Side-chain swaps in a nanobody against a Peribacillus SRPBCC protein

The target is an SRPBCC domain-containing protein from Peribacillus, possibly a single domain of it: MMINMPHQIIINASPEKVYEAITTTEGFKGWWTTDAKADPQVGSIAEFGFYNRQAVFQMHIDQLVPGRLVEWTAQHNMPGWKGTKIRFELNSNENGATIVNFNHSGLSLWRVHMR

The starting nanobody, numbered sequentially rather than by an antibody scheme, is: QVQLQESGGGLVQAGGSLRLSCAASGGTYDINAMAWFRQAPGKAREFAAGIDHMVPITDYEDSVKGRFTISRDNAKNTMYLQMNSLKPEDTAVYYCAASRFILPKDIRDPDFADYWGKGTQVTVSS

Predicted starting complex, target first:
Amino acid sequence: MMINMPHQIIINASPEKVYEAITTTEGFKGWWTTDAKADPQVGSIAEFGFYNRQAVFQMHIDQLVPGRLVEWTAQHNMPGWKGTKIRFELNSNENGATIVNFNHSGLSLWRVHMR
Amino acid sequence: QVQLQESGGGLVQAGGSLRLSCAASGGTYDINAMAWFRQAPGKAREFAAGIDHMVPITDYEDSVKGRFTISRDNAKNTMYLQMNSLKPEDTAVYYCAASRFILPKDIRDPDFADYWGKGTQVTVSS
């Protein structure tokens, strides 16, 4: 049973700055994990370590549209992750802040279907 | 709104055991990580134990490792902290904390949490 987990986040920075934060090693180190390796190139594998590398996430970079779109497919072999897609869509609001529409799709989250 | 309700606190003799529960309600299918923080009198609130079920991982502060066991019943959206071999220095208010995002966060950092419970008192007498 496959579902989507959408979230909307408003970030007080331009879409270009948000894009940099979610595509580059230096960007990820600023908000997510200092154990990050990322190359903003379609086809590359980004890697993220957590908990002294007790958990290592690997994301295939599927799509990049500067300032607008970042999409990953999870490659790491953790329960429920492999083959799922993570998508960040970026848009400006009228104040120059970024609306980030985040969606993690392909999950087996049976409880969401009960709604 | 997600609501967190702790239970299971109380007064216990040193060497005894308690089991804390934290029940999450109110649209909880997106709760990923949960943790227990504790605050002793005159001290800062400190991480005790946490669980991130999507990673998955459990993590413990060094002074409780081997004595405390964290677990989570995902069907009930309830986290438990089994506390064994309790010491007077474990005396604190224990707070449940939870986050909404399925991506990992540093559960030792209280800023991971989108939601907090009101706390439950644990008192360990000598």
């Amino acid at each position: 049973m496959m579902i989507n987990m959408p979230h909307q986040i408003i970030i007080n920075a331009s879409p270009e700055k948000v894009y940099e934060a979610i595509t580059t090693t230096e960007g990820f180190k600023g908000w997510w994990t200092t154990d990050a390796k990322a190359d903003p190139q379609v086809g590359s594998i980004a890697e993220f370590g957590f908990y002294n590398r007790q958990a290592v996430f690997q994301m295939h970079i599927d799509q990049l549209v500067p300032g607008r779109l970042v999409e990953w497919t999870a490659q790491h072999n953790m329960p429920g992750w492999k083959g799922t897609k993570i998508r960040f869509e970026l848009n400006s609001n009228e104040n120059g802040a970024t609306i980030v529409n985040f969606n993690h799709s392909g999950l087996s989250l049976w409880r969401v279907h009960m709604r | 709104q997600v609501q967190l309700q702790e239970s299971g606190g109380g007064l216990v003799q040193a060497g005894g055991s308690l089991r804390l529960s934290c029940a999450a309600s109110g649209g909880t299918y997106d709760i990923n990580a949960m943790a227990w923080f504790r605050q002793a009198p005159g001290k800062a609130r400190e991480f005790a134990a946490g669980i991130d079920h999507m990673v998955p991982i459990t993590d413990y502060e060094d002074s409780v490792k081997g004595r405390f066991t964290i677990s989570r019943d995902n069907a009930k959206n309830t986290m438990y902290l089994q506390m064994n071999s309790l010491k007077p220095e474990d005396t604190a208010v224990y707070y449940c904390a939870a986050s909404r995002f399925i991506l990992p966060k540093d559960i030792r950092d209280p800023d991971f949490a989108d939601y907090w419970g009101k706390g439950t008192q644990v008192t360990v007498s000598s």

All structures and binding outcomes here are computational estimates, and none has been measured.

In the starting design, CDR1 residues Tyr29 and Asp30 rest against target Met5. CDR2 gathers around Tyr51 in a target loop, which hydrogen-bonds to binder Asp52 and touches binder Val55 and Ile57. CDR3 lies along an aromatic surface, with Leu103 and Pro104 against target Trp32 and neighbouring rings. Each mutant is compared with the reference, the best design so far, which is initially this one.

What happens with I57V in CDR2 and I102P and I107V in CDR3?

Prediction: The mutant is predicted to bind better. Both smaller valines still touch target Tyr51. Binder residue 102 leaves target His104 and Leu107 for the strand residues His7 and Phe102, and as the pose shifts, binder Phe101 reaches target Trp31 while binder Leu103 loses target Trp81. Proline may brace CDR3 in a suitable shape, though the swaps share the credit. All three enter the reference.

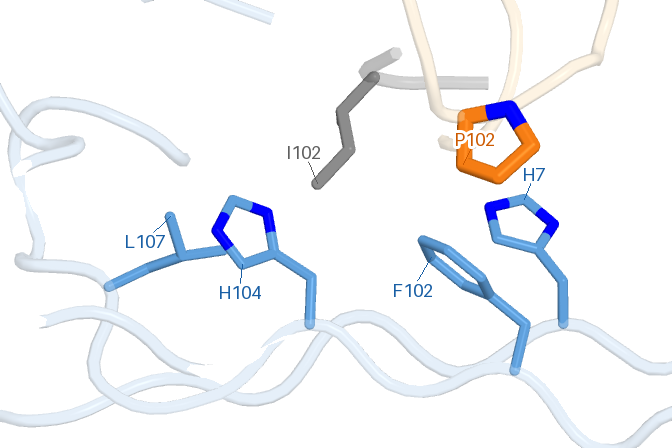
I102P beside target His7, Phe102, His104 and Leu107, with the old side chain gray, the new one orange and target residues blue. Each close-up shows one of several predicted models, with close polar atoms joined by dashes; the discussion ignores those that don't recur across predictions.

How do V55P and D59G in CDR2 fare with F101Y in CDR3?

Prediction: This combination is expected to reduce affinity sharply, and it yields no reliable pose. In the reference, binder Val55 nestles against target Tyr51, Ala55 and Phe57, binder Asp59 touches Tyr51, and binder Phe101 meets Trp31. Proline restricts the backbone and glycine loosens it, so together they may distort CDR2. The reference stands.

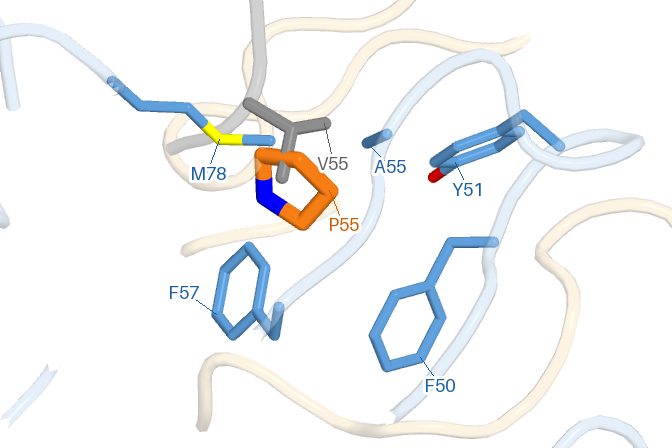
V55P laid onto the reference pose, near target Phe50, Tyr51, Ala55, Phe57 and Met78.

What about Y29F in CDR1 with K105Y in CDR3?

Prediction: The pair is predicted to bind worse and is dropped. Binder Tyr29 and Lys105 make backbone hydrogen bonds to target Arg115 and Tyr51, respectively. New side chains need not break such bonds, and the mutant's placement is too uncertain to explain the loss.

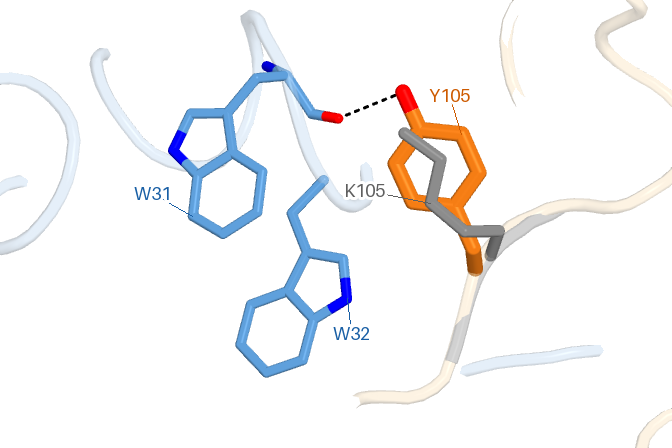
K105Y near target Trp31 and Trp32.

What follows from P56E in CDR2 and F101S in CDR3?

Prediction: Affinity is expected to fall, so neither swap is kept. Binder Pro56 has no stable target contact, whereas binder Phe101 leans on target Trp31. A small, polar serine probably cannot replace that ring's hydrophobic surface, although no dependable pose confirms this.

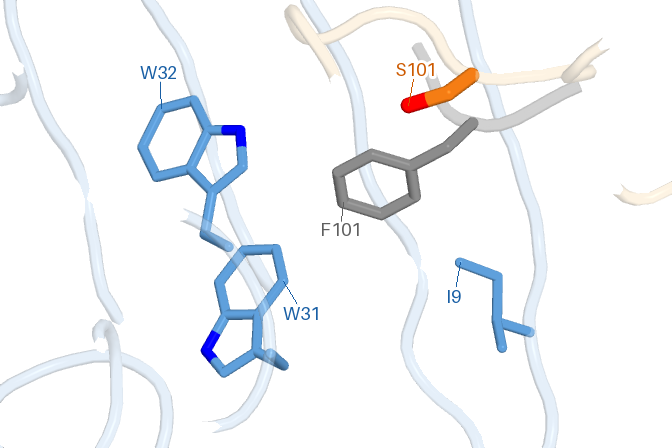
F101S near target Ile9, Trp31 and Trp32.

How does the binder respond to M54N and V55I in CDR2 plus L103A in CDR3?

Prediction: It is predicted to bind much worse, with its position unresolved. In the reference, binder Met54 touches target Trp81 and Arg111, binder Val55 sits by target Tyr51, and binder Leu103 covers target Trp32 and Phe102. Asparagine and alanine plausibly give up hydrophobic packing, while isoleucine may crowd the valine's space. The reference is unchanged.

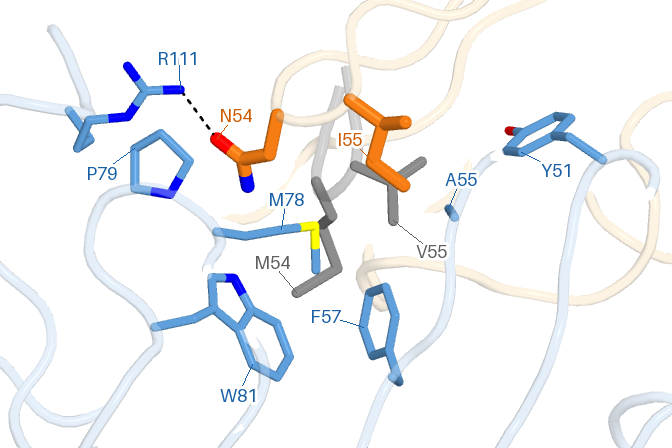
V55I and M54N among target Tyr51, Ala55, Phe57, Met78, Trp81 and Arg111.

What comes of D52L and H53I in CDR2 with R100F in CDR3?

Prediction: These swaps are expected to reduce affinity and are set aside. Binder Asp52 hydrogen-bonds to target Tyr51, and binder His53 to the backbone of target Met114, while binder Arg100 has no lasting contact. Leucine and isoleucine side chains cannot form those bonds, a possible cause, but the mutant cannot be placed with confidence.

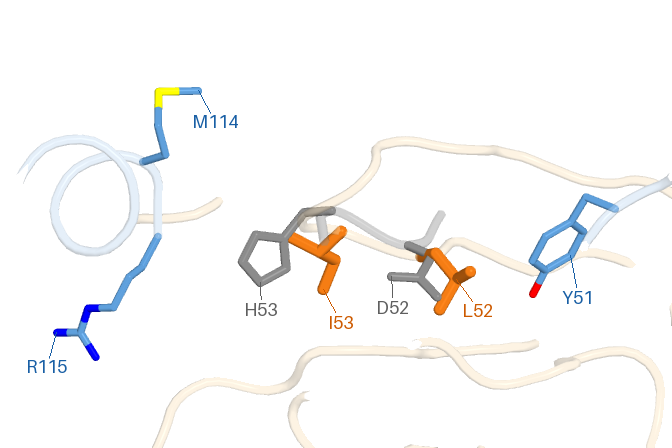
D52L and H53I near target Tyr51, Met114 and Arg115.

What is the effect of D52S and D59G in CDR2 with P104F in CDR3?

Prediction: Far worse binding is predicted, without a trustworthy pose. Both binder aspartates touch target Tyr51 in the reference. Binder Pro104 fits among target Trp32, Phe50 and Phe57, its backbone hydrogen-bonded to Trp32. Phenylalanine may be too bulky there, and shortening the aspartates may weaken the hold on Tyr51. Nothing carries forward.

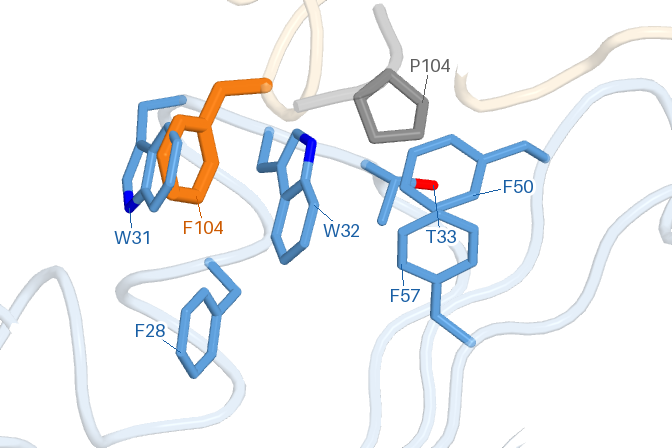
P104F laid onto the reference pose, among target Phe28, Trp31, Trp32, Phe50 and Phe57.

Where do Y29V in CDR1 and F101V and P102F in CDR3 lead?

Prediction: The mutant is predicted to bind worse, and the reference stays. The swaps alter the binder residue bonded to target Arg115, the ring against target Trp31, and the proline against target His7 and Phe102. Moving an aromatic ring one place along CDR3 may spoil the fit, but the pose is too doubtful to tell.

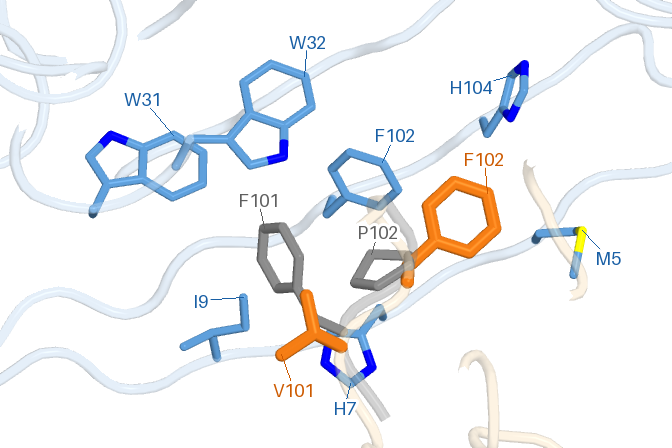
P102F and F101V near target His7, Ile9, Trp31, Trp32 and Phe102.

How do H53S and P56E in CDR2 work with K105Y in CDR3?

Prediction: Together they are expected to enhance affinity. Binder Tyr105 keeps the backbone bond to target Tyr51 and adds packing against Trp31 and Trp32. Binder Ser53 gives up the histidine's contacts, and binder Glu56 makes no stable ones. The pose shifts, bringing binder Arg100 and Phe101 onto target Ile9, while binder Val57 and Val107 lose contacts and Met54 loses its backbone bond to target Trp81. P56E and K105Y each appeared in an earlier losing mutant, so accompanying swaps evidently matter. This becomes the reference.

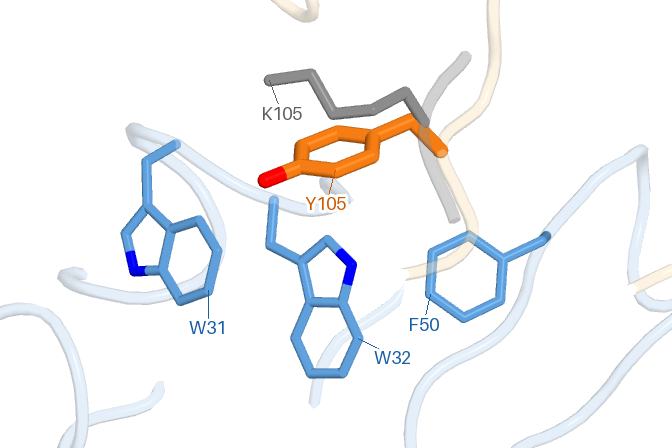
K105Y beside target Trp31, Trp32 and Phe50.

What results from D30S in CDR1, T58I in CDR2 and S99L in CDR3?

Prediction: Binding is predicted to be worse, so the reference holds. Binder residue 30 loses target Met5, and residues 58 and 99 make no consistent contact before or after. The binder shifts, regaining contacts with target Gln54 and Trp81 but leaving Ile9 and Ile11. That exchange may be unfavorable.

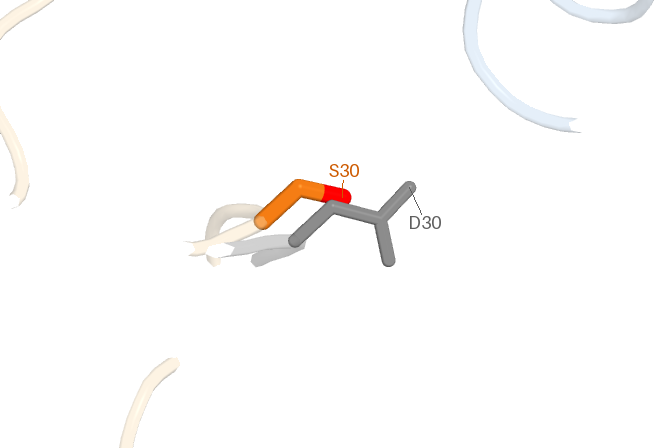
D30S, with the old binder laid onto the new pose and no target residue close enough to draw.

What does D30S in CDR1 do alongside Y105V in CDR3?

Prediction: This pair is predicted to bind better. Binder Ser30 only grazes target Met5. Binder Val105 gives up the tryptophan contacts but keeps the backbone bond to target Tyr51. In the shifted pose, binder Val57 regains target Gln54 and binder Val107 regains Tyr51, while binder Arg100 leaves target Ile9 and Ile11. The smaller valine may let the binder settle around Tyr51. Both swaps join the reference.

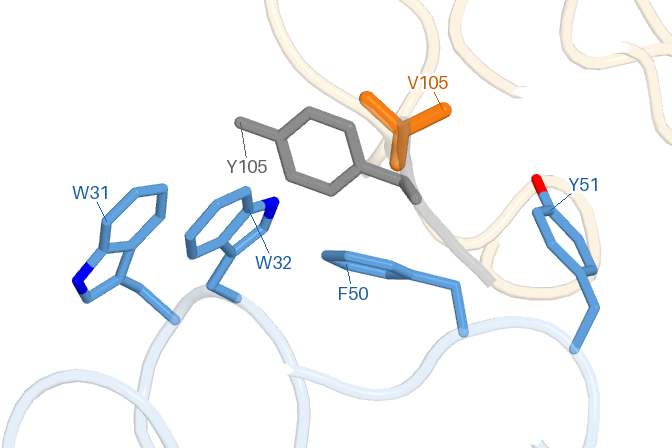
Y105V beside target Trp31, Trp32, Phe50 and Tyr51.

What if CDR3 takes V105Y and D114N?

Prediction: A large drop in affinity is expected. Binder Tyr105 again touches target Trp31 and Trp32, but the Val57 contact with target Gln54 and the Val107 contact with target Tyr51 disappear. Binder residue 114 has no regular target contact in either form, so any effect of removing its charge is probably indirect. The reference is retained.

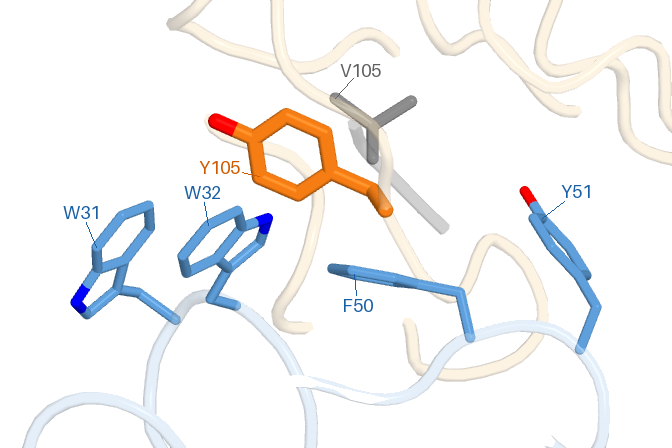
V105Y near target Trp31, Trp32, Phe50 and Tyr51.

And V105Y with P110S, both in CDR3?

Prediction: This mutant is predicted to bind worse and is discarded. Binder Tyr105 reaches the target tryptophans, and binder Phe101 gains target Phe88 and Phe102, yet the same two valine contacts vanish. Binder residue 110 makes no stable target contact, though losing proline could loosen the loop.

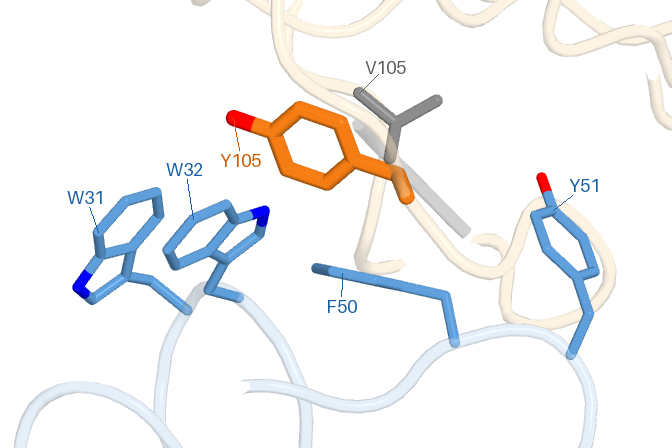
V105Y with target Trp31, Trp32, Phe50 and Tyr51 around it.

How do S53T and D59M in CDR2 compare with the reference?

Prediction: They are expected to reduce affinity greatly, and neither is adopted. Binder residue 53 still lacks a firm contact, and binder Met59 touches target Tyr51 just as aspartate does. The contacts do not explain the loss.

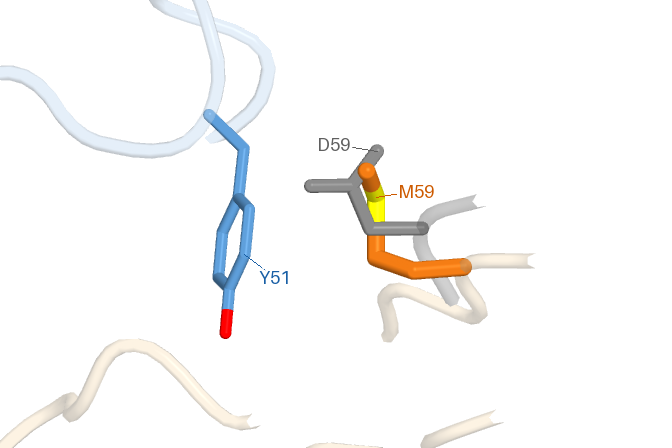
D59M beside target Tyr51.

What happens when CDR3 carries S99L, V105Y and D114N?

Prediction: Worse binding is predicted, leaving the reference in place. Binder Tyr105 touches both target tryptophans and hydrogen-bonds to the Trp31 backbone, while binder residues 99 and 114 form no steady contacts. Binder Tyr29 and Leu103 gain target Met5 and Trp81, respectively, so contacts do not account for the decline. It is milder than with V105Y and D114N alone, suggesting that Leu99 compensates indirectly here.

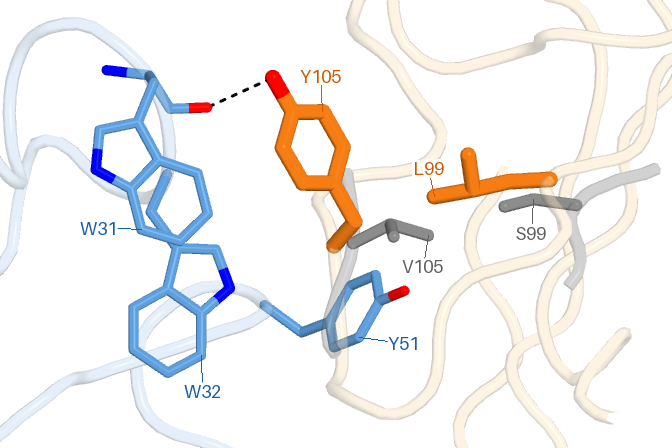
V105Y and S99L near target Trp31, Trp32 and Tyr51.

The best design overall carries D30S, H53S, P56E, I57V, I102P, K105V and I107V. It is predicted to bind far better than the start, and its modelled interface is moderately confident: QVQLQESGGGLVQAGGSLRLSCAASGGTYSINAMAWFRQAPGKAREFAAGIDSMVEVTDYEDSVKGRFTISRDNAKNTMYLQMNSLKPEDTAVYYCAASRFPLPVDVRDPDFADYWGKGTQVTVSS

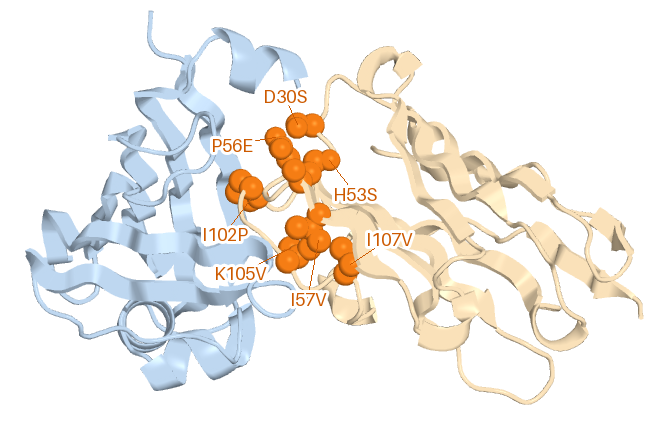
The final complex, with the target pale blue, the binder pale orange and side chains that differ from the start as orange spheres.

The predictions favor a binder that surrounds target Tyr51 and covers the neighbouring aromatic surface. Around Tyr51, that means binder Asp52 for hydrogen bonding, Asp59 alongside, and compact valines at 55, 57 and 107. Binder Met54 supplies hydrophobic contact with target Trp81, and binder Glu56 rests against target Met78.

In CDR3, the favored pattern is an aromatic Phe101 against target Ile9 and Trp31, a rigid Pro102 against target His7 and Phe102, a hydrophobic Leu103 against target Trp32, and a compact Pro104 among target Trp32, Phe50 and Phe57. Binder position 105 bonds to target Tyr51 through its backbone, and in the final design's setting valine is preferred there despite tyrosine's extra contacts.

The predictions argue against shrinking binder Phe101 or Leu103, enlarging Pro104, or replacing Val55, Asp52 or Asp59. Every mutant that alters Asp59 is predicted to bind far worse. Because the swaps come in groups, these preferences are inferences from combinations rather than established effects of single residues.